# Shaping a nanobody against a phage tail assembly protein

The surface this nanobody covers is mostly helix, with a few loop and strand residues, and it mixes charged, polar and hydrophobic side chains. It belongs to a phage tail assembly protein from Acetobacteraceae, possibly a single domain of it. All structures and binding outcomes here are computed, not measured.

The target sequence: MTKKNVKVIKFDEIEVGGVKYDNVTVRKPTFGEKYLPQKKFKTTPPSPEEFLDYQIQLACKITDLPVEVFMQLESNVGEEIIDFLN

The starting nanobody: QVQLVESGGGLVQAGGSLRLSCAASERTFSTFEMGWFRQAPGKEREFVAAIRTVTGLTDYADSVKGRFTISRDNNKNTISLQMNSLKPEDTAVYYCAASDALGPFRPPDDADHWGQGTQVTVSS

Computed backbone of the complex, before any changes:
Amino acid sequence: MTKKNVKVIKFDEIEVGGVKYDNVTVRKPTFGEKYLPQKKFKTTPPSPEEFLDYQIQLACKITDLPVEVFMQLESNVGEEIIDFLN
Amino acid sequence: QVQLVESGGGLVQAGGSLRLSCAASERTFSTFEMGWFRQAPGKEREFVAAIRTVTGLTDYADSVKGRFTISRDNNKNTISLQMNSLKPEDTAVYYCAASDALGPFRPPDDADHWGQGTQVTVSS
């Protein structure tokens, strides 16, 4: 059977702080990793902006990508990462 | 490990302005929120302002809303706090703070990294 909980995503090279990035391995977060941070939202439900901020931060945490790298990804790549985490 | 260095503190007359700055040492750390706390003599440290590193969403303590503005440098390693209409009760040591945790700061203990502090004194 395939391992549906892990995905490798390739992207055009990005260099930050002398380090080069051109791919990332994305795993599914645990329930706790995904759910517990949502308890800190300022409102219930969160604003769309707060929820997007959370999604990007979760993506960076799970992938170990620096935020500076993530924010330079082509939008389709960033969206693919975020979609896999849902 | 992130190191945070504050600058810009000093002595100012009531009604005056100051601009604090904080530089973070690492470009690749997973810091999701940066902000400012302050501690007056004999009082507990309190939240002042925060900014989310990704979206730029800001938050302020009620006591400073409309007077203080937090901002982030486009280089992403520096935040600033513009303090206008200063009052004697704003006198405190101001600390830069950063969080690696997901989600926004929740006072008083959400920050993972702290600067050494910079003194702001507002005289009447």

Numbering runs sequentially along each chain, not by an antibody scheme. Replacements are always in the binder's three variable loops, CDR1 to CDR3, and each trial is compared with the reference, the best design so far.

## CDR2 and its neighbouring loops

What does Arg52Asp + Gly103Tyr do to the starting design? It is predicted to diminish binding. The pair reverses a CDR2 charge and puts a large ring in CDR3, but neither design has a reliable placement on the target, so contacts cannot explain the result.

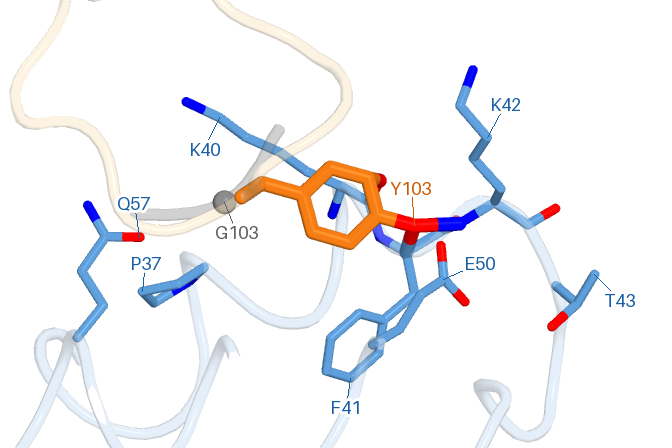
Gly103Tyr is shown with target Pro37, Phe41 and Glu50, with the old side chain gray, the new one orange and target residues blue. Here and below, any dashes link polar atoms that lie close in one sampled model; the discussion ignores those that don't recur across predictions.

How about Arg52Ser + Pro107Leu? Predicted affinity is far higher, and this becomes the reference. The binder now takes a defined position, with Ser52 hydrogen bonding to target Asp53 and Leu107 making no steady contact. A small hydroxyl may fit where arginine cannot, though losing proline could also reshape CDR3.

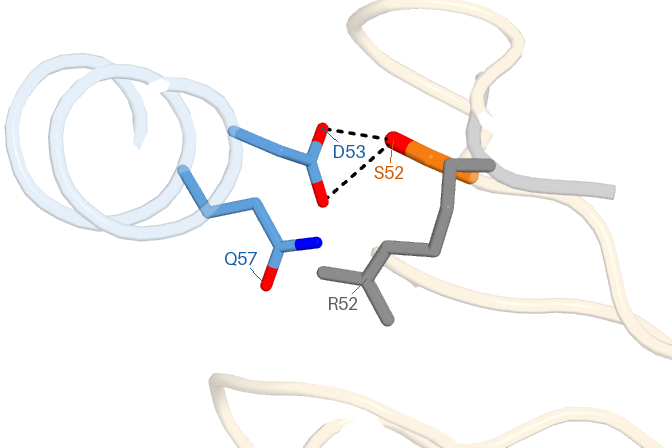
Arg52Ser is shown with target Asp53 and Gln57.

What follows from Glu33Asp + Ser52Leu? The variant is predicted to bind far worse and has no dependable pose. In the reference, binder Glu33 hydrogen bonds to target Gln57, despite the like charge of target Asp53 nearby. The shorter aspartate may not reach, and leucine has no hydroxyl to keep Ser52's bond.

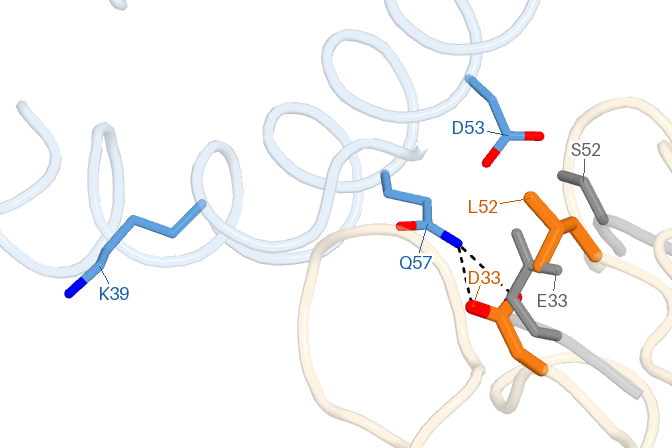
Glu33Asp + Ser52Leu appears with target Lys39, Asp53 and Gln57.

How does Phe32Tyr + Ser52Gln fare? Predicted affinity is far lower, and the placement becomes uncertain. Binder Phe32 ordinarily rests against target Gln57, Cys60 and Lys61. An added hydroxyl there, or a longer side chain at 52, could crowd the helix.

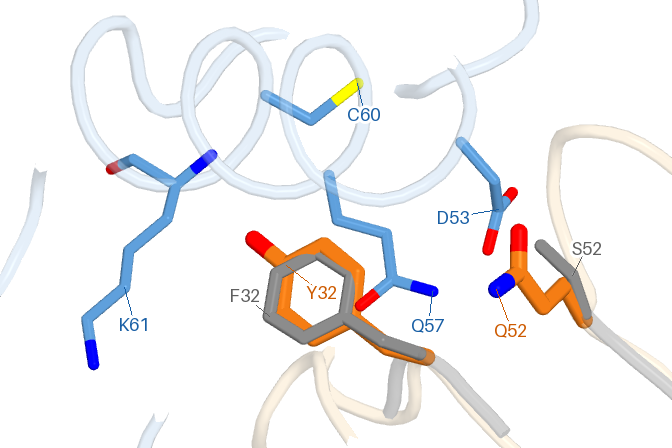
Phe32Tyr + Ser52Gln is laid onto the earlier design's pose, with target Asp53, Gln57, Cys60 and Lys61.

What comes of Asp59Glu + Gly103Met? It is predicted to diminish binding sharply. Binder Glu59 still touches target Lys42 but loses aspartate's salt bridge to it. Met103 gains contact with target Pro37, Phe41, Glu50 and Tyr54, and keeps glycine's backbone hydrogen bond to target Gln57. However, the bond to target Lys39 disappears, and binder Pro104 leaves target Phe41. The added bulk may displace the loop.

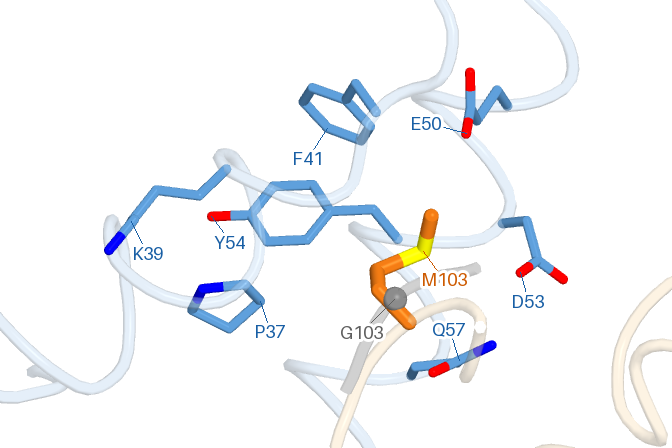
Gly103Met is drawn with target Pro37, Lys39, Phe41, Glu50, Tyr54 and Gln57.

Does Thr53Asp + Val54Leu help? No, it is predicted to bind worse. Leu54 keeps valine's contacts with target Ile56, Gln57 and Val67 and adds target Asp53, which binder Leu57 stops touching. Binder position 53 loses its faint contact with target Val67. Binder Asp100 gains a backbone hydrogen bond to target Lys61, but extra bulk or negative charge near an acidic patch may outweigh that.

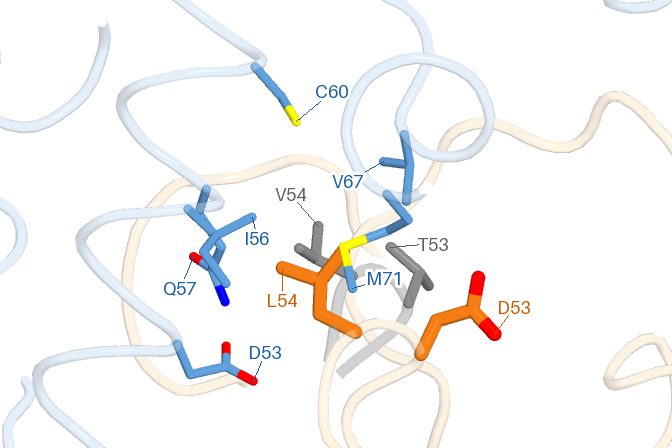
Thr53Asp + Val54Leu is shown with target Asp53, Ile56, Gln57 and Val67.

## CDR3 by the target's lysines, CDR2 by its aspartate

What is the effect of Asp100Asn + Ala101Asn? The pair is predicted to boost binding and joins the reference. Binder position 100 has no steady contact before or after, while 101 trades a backbone hydrogen bond to target Lys39 for glancing contacts with target Lys40 and Gln57. These contacts do not explain the gain.

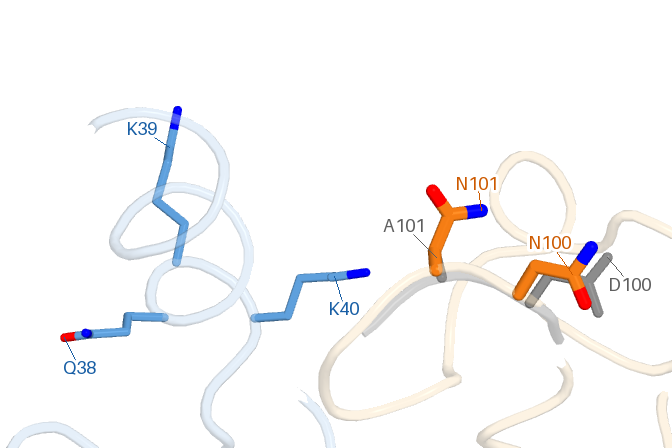
Asp100Asn + Ala101Asn appears with target Gln38, Lys39 and Lys40.

Where does Ser52Arg + Thr53Trp lead? Predicted affinity is much lower, with no trustworthy pose. Two bulky residues replace the serine that bonds to target Asp53 and the threonine that grazes target Val67. Arginine could in principle pair with aspartate, so lack of room is a plausible cause, though either replacement may be responsible.

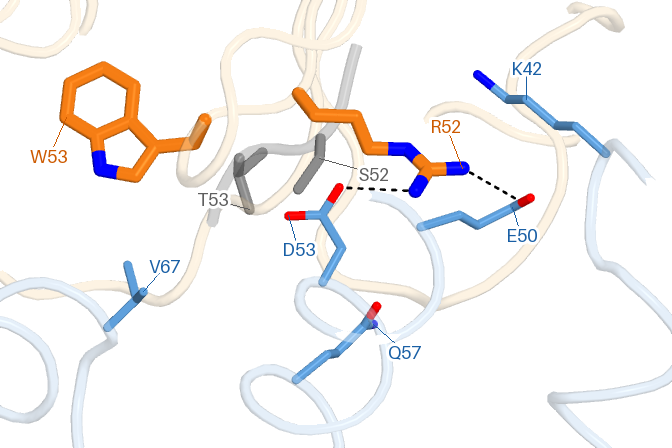
Ser52Arg + Thr53Trp is drawn with target Glu50, Asp53, Gln57 and Val67.

And Asn100Asp + Asn101Asp? This variant is predicted to bind worse. Asp100 now brushes target Lys61, while Asp101 keeps a faint contact with target Lys40 and loses the one with target Gln57. Neither acid forms a salt bridge, and binder Arg27 loses its bridge to target Glu68. Merely placing acids near lysines seems insufficient.

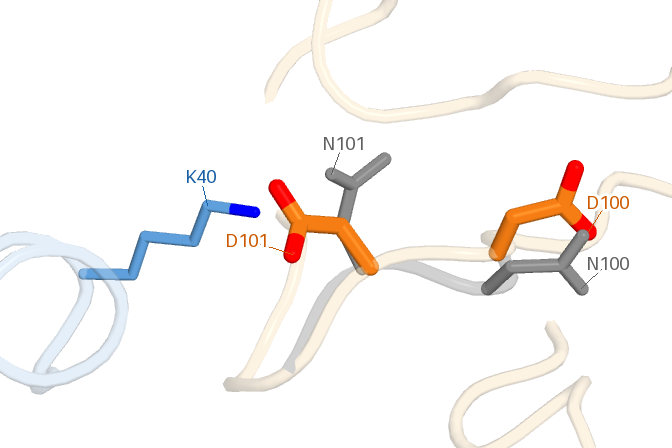
Asn100Asp + Asn101Asp is shown with target Lys40.

What happens with Asn101Ala + Leu102Val? Predicted affinity is higher, making this the reference. The restored Ala101 grazes the same residues as asparagine did. Val102 keeps leucine's packing against target Pro37, Gln57, Leu58 and Lys61 and its backbone hydrogen bond to target Lys40, and adds target Tyr54.

Elsewhere, binder Phe32 reaches target Val67 and binder Asn100 gains a backbone hydrogen bond to target Lys61, while binder Val54 leaves target Gln57. The compact, branched valine may let the loops settle more snugly, although its effect is not isolated.

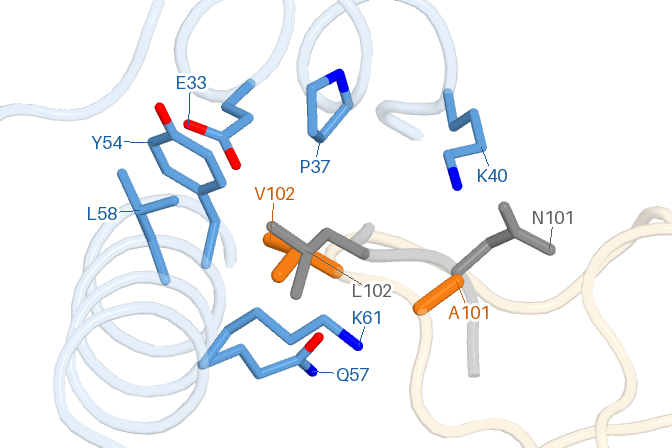
Asn101Ala + Leu102Val appears with target Pro37, Lys40, Tyr54, Gln57, Leu58 and Lys61.

How does the interface take Val102Trp + Pro104Leu? The pair is predicted to diminish binding greatly, leaving no reliable placement. Tryptophan may overfill valine's site. Leucine replaces a proline that lies against target Lys40 and Phe41, and whose ring probably helps hold the loop's shape.

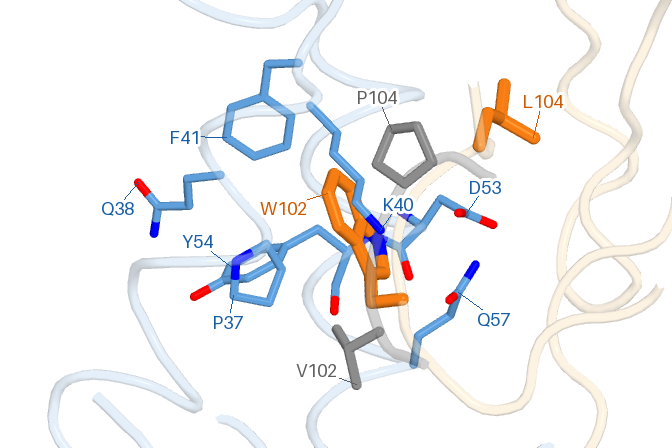
Val102Trp + Pro104Leu is drawn with target Pro37, Lys40, Phe41 and Tyr54.

What about Val54His + Pro104Asp? It is predicted to bind far worse. His54 extends valine's contacts with target Ile56 and Val67 to target Asp53, Gln57 and Met71, but brings a polar ring to a partly hydrophobic patch. Asp104 stays on target Lys40 and exchanges target Phe41 for target Glu50, a like charge. Repulsion there may contribute to the loss.

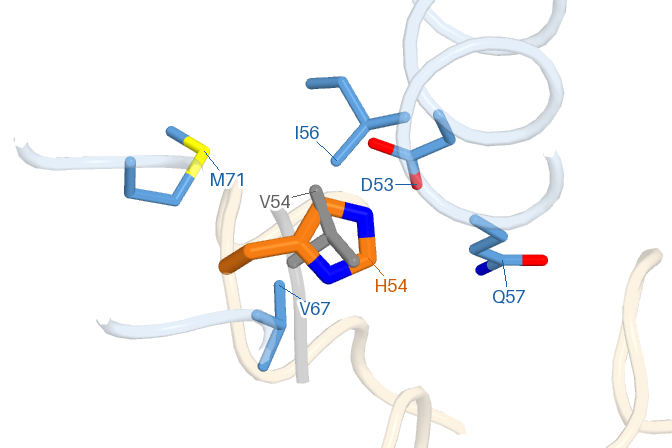
Val54His is shown with target Asp53, Ile56, Gln57, Val67 and Met71.

## CDR1 and the flanks of the site

What does Phe29Tyr + Gly103Pro bring? Predicted affinity is far lower, and the pose is unresolved. In the reference, binder Phe29 rests on target Val16 and Pro66, and Gly103 makes a backbone hydrogen bond to target Gln57. Proline restricts the backbone and lacks an amide hydrogen, making it the likelier culprit, though tyrosine's hydroxyl could also matter.

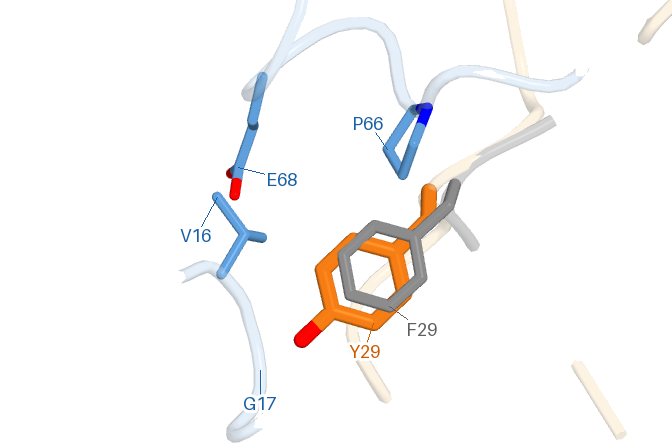
Phe29Tyr appears with target Val16, Gly17, Pro66 and Glu68.

How does Leu57Ile + Asp59Ser compare? Predicted binding is about the same, and the reference stays. Ile57 keeps leucine's contacts with target Glu49 and Glu50 and adds target Asp53, to which binder Thr55 gains a backbone hydrogen bond. Ser59 only skims target Lys42, where the reference's aspartate packs, now without a salt bridge. Small gains and losses may cancel.

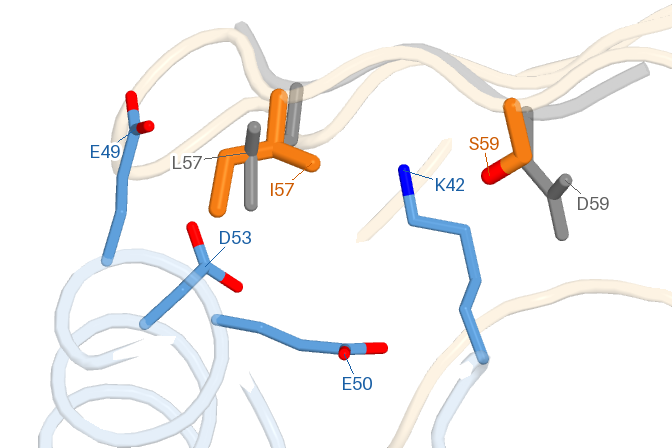
Leu57Ile + Asp59Ser is drawn with target Lys42, Glu49, Glu50 and Asp53.

Does Phe29Leu + Phe32Trp change things? Yes, it is predicted to bind worse. Leu29 keeps target Pro66 but loses target Val16. Trp32 retains target Gln57, Cys60 and Lys61 but, despite its size, loses target Val67. Poorer hydrophobic fit in CDR1 is a reasonable explanation.

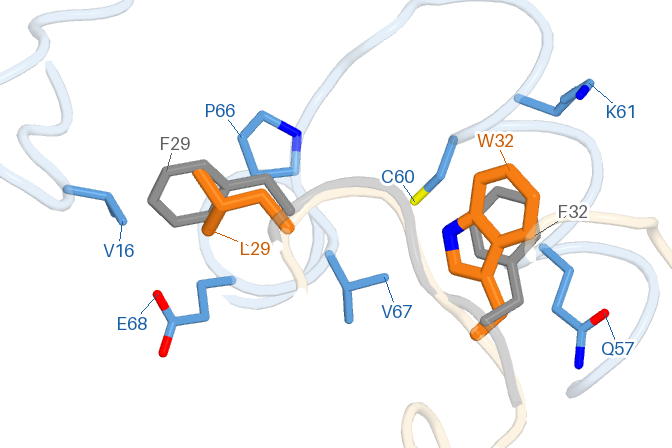
Phe29Leu + Phe32Trp is shown with target Val16, Cys60, Lys61, Pro66 and Val67.

What results from Phe29Ser + Thr53Ser? Predicted affinity is essentially unchanged, so the reference is kept. Ser29 holds target Pro66 and loses target Val16, Ser53 grazes target Val67 as threonine does, and binder Thr55 gains a backbone hydrogen bond to target Asp53. The Val16 contact thus looks dispensable, which points toward Trp32 as the previous trial's problem.

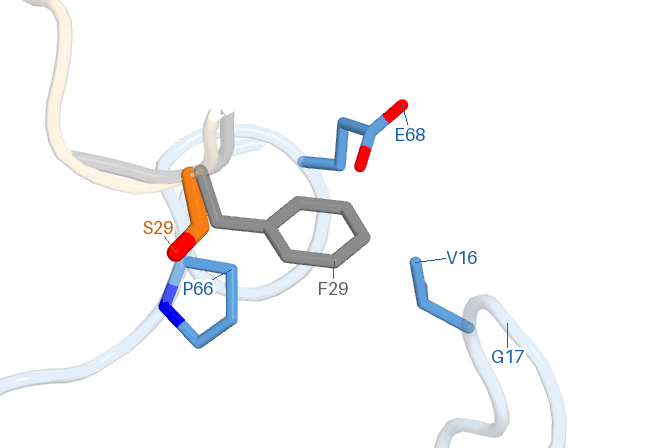
Phe29Ser appears with target Val16, Gly17, Pro66 and Glu68.

## The whole interface

The best design carries Arg52Ser + Asp100Asn + Leu102Val + Pro107Leu. It is predicted to bind far better than the start, with a confidently modelled interface.

Its sequence: QVQLVESGGGLVQAGGSLRLSCAASERTFSTFEMGWFRQAPGKEREFVAAISTVTGLTDYADSVKGRFTISRDNNKNTISLQMNSLKPEDTAVYYCAASNAVGPFRLPDDADHWGQGTQVTVSS

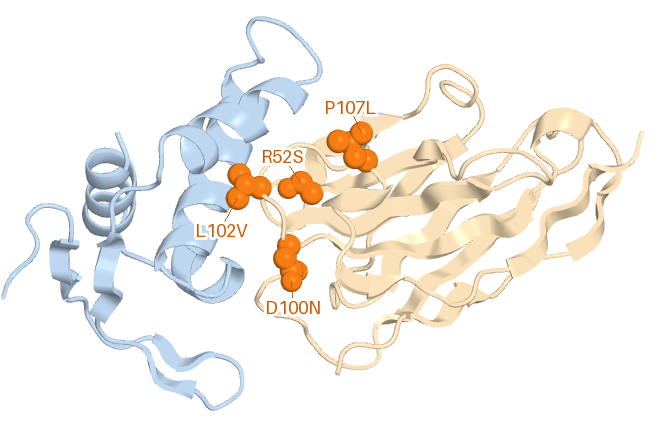
The final complex shows the target in pale blue and the binder in pale orange, with side chains that differ from the start as orange spheres.

The predictions favor a close fit around the target helix running through Asp53, Gln57 and Lys61. In CDR2, that means small hydroxyl side chains, Ser52 and Thr55, bonding to target Asp53, and a compact hydrophobic Val54 against target Ile56 and Val67. CDR1 supplies a phenyl ring at 32 and Glu33's hydrogen bond to target Gln57. In CDR3, the favored pattern is a modest aliphatic side chain at 102, glycine at 103 and proline at 104, with neutral Asn100 nearby. Salt bridges join binder Arg27 to target Glu68 and binder Asp110 to target Lys40, though neither binder residue is varied.

Binder positions 29, 53, 57 and 59 appear to tolerate some smaller or similar-sized residues. The predictions disfavor larger side chains at 32, 52, 54 and 103, tryptophan at 102, and added acids at 53, 100, 101 or 104. Because replacements come in pairs, each of these preferences is an inference, but together they favor compact side chains that preserve the hydrogen bonds over bulky ones that simply touch more of the target.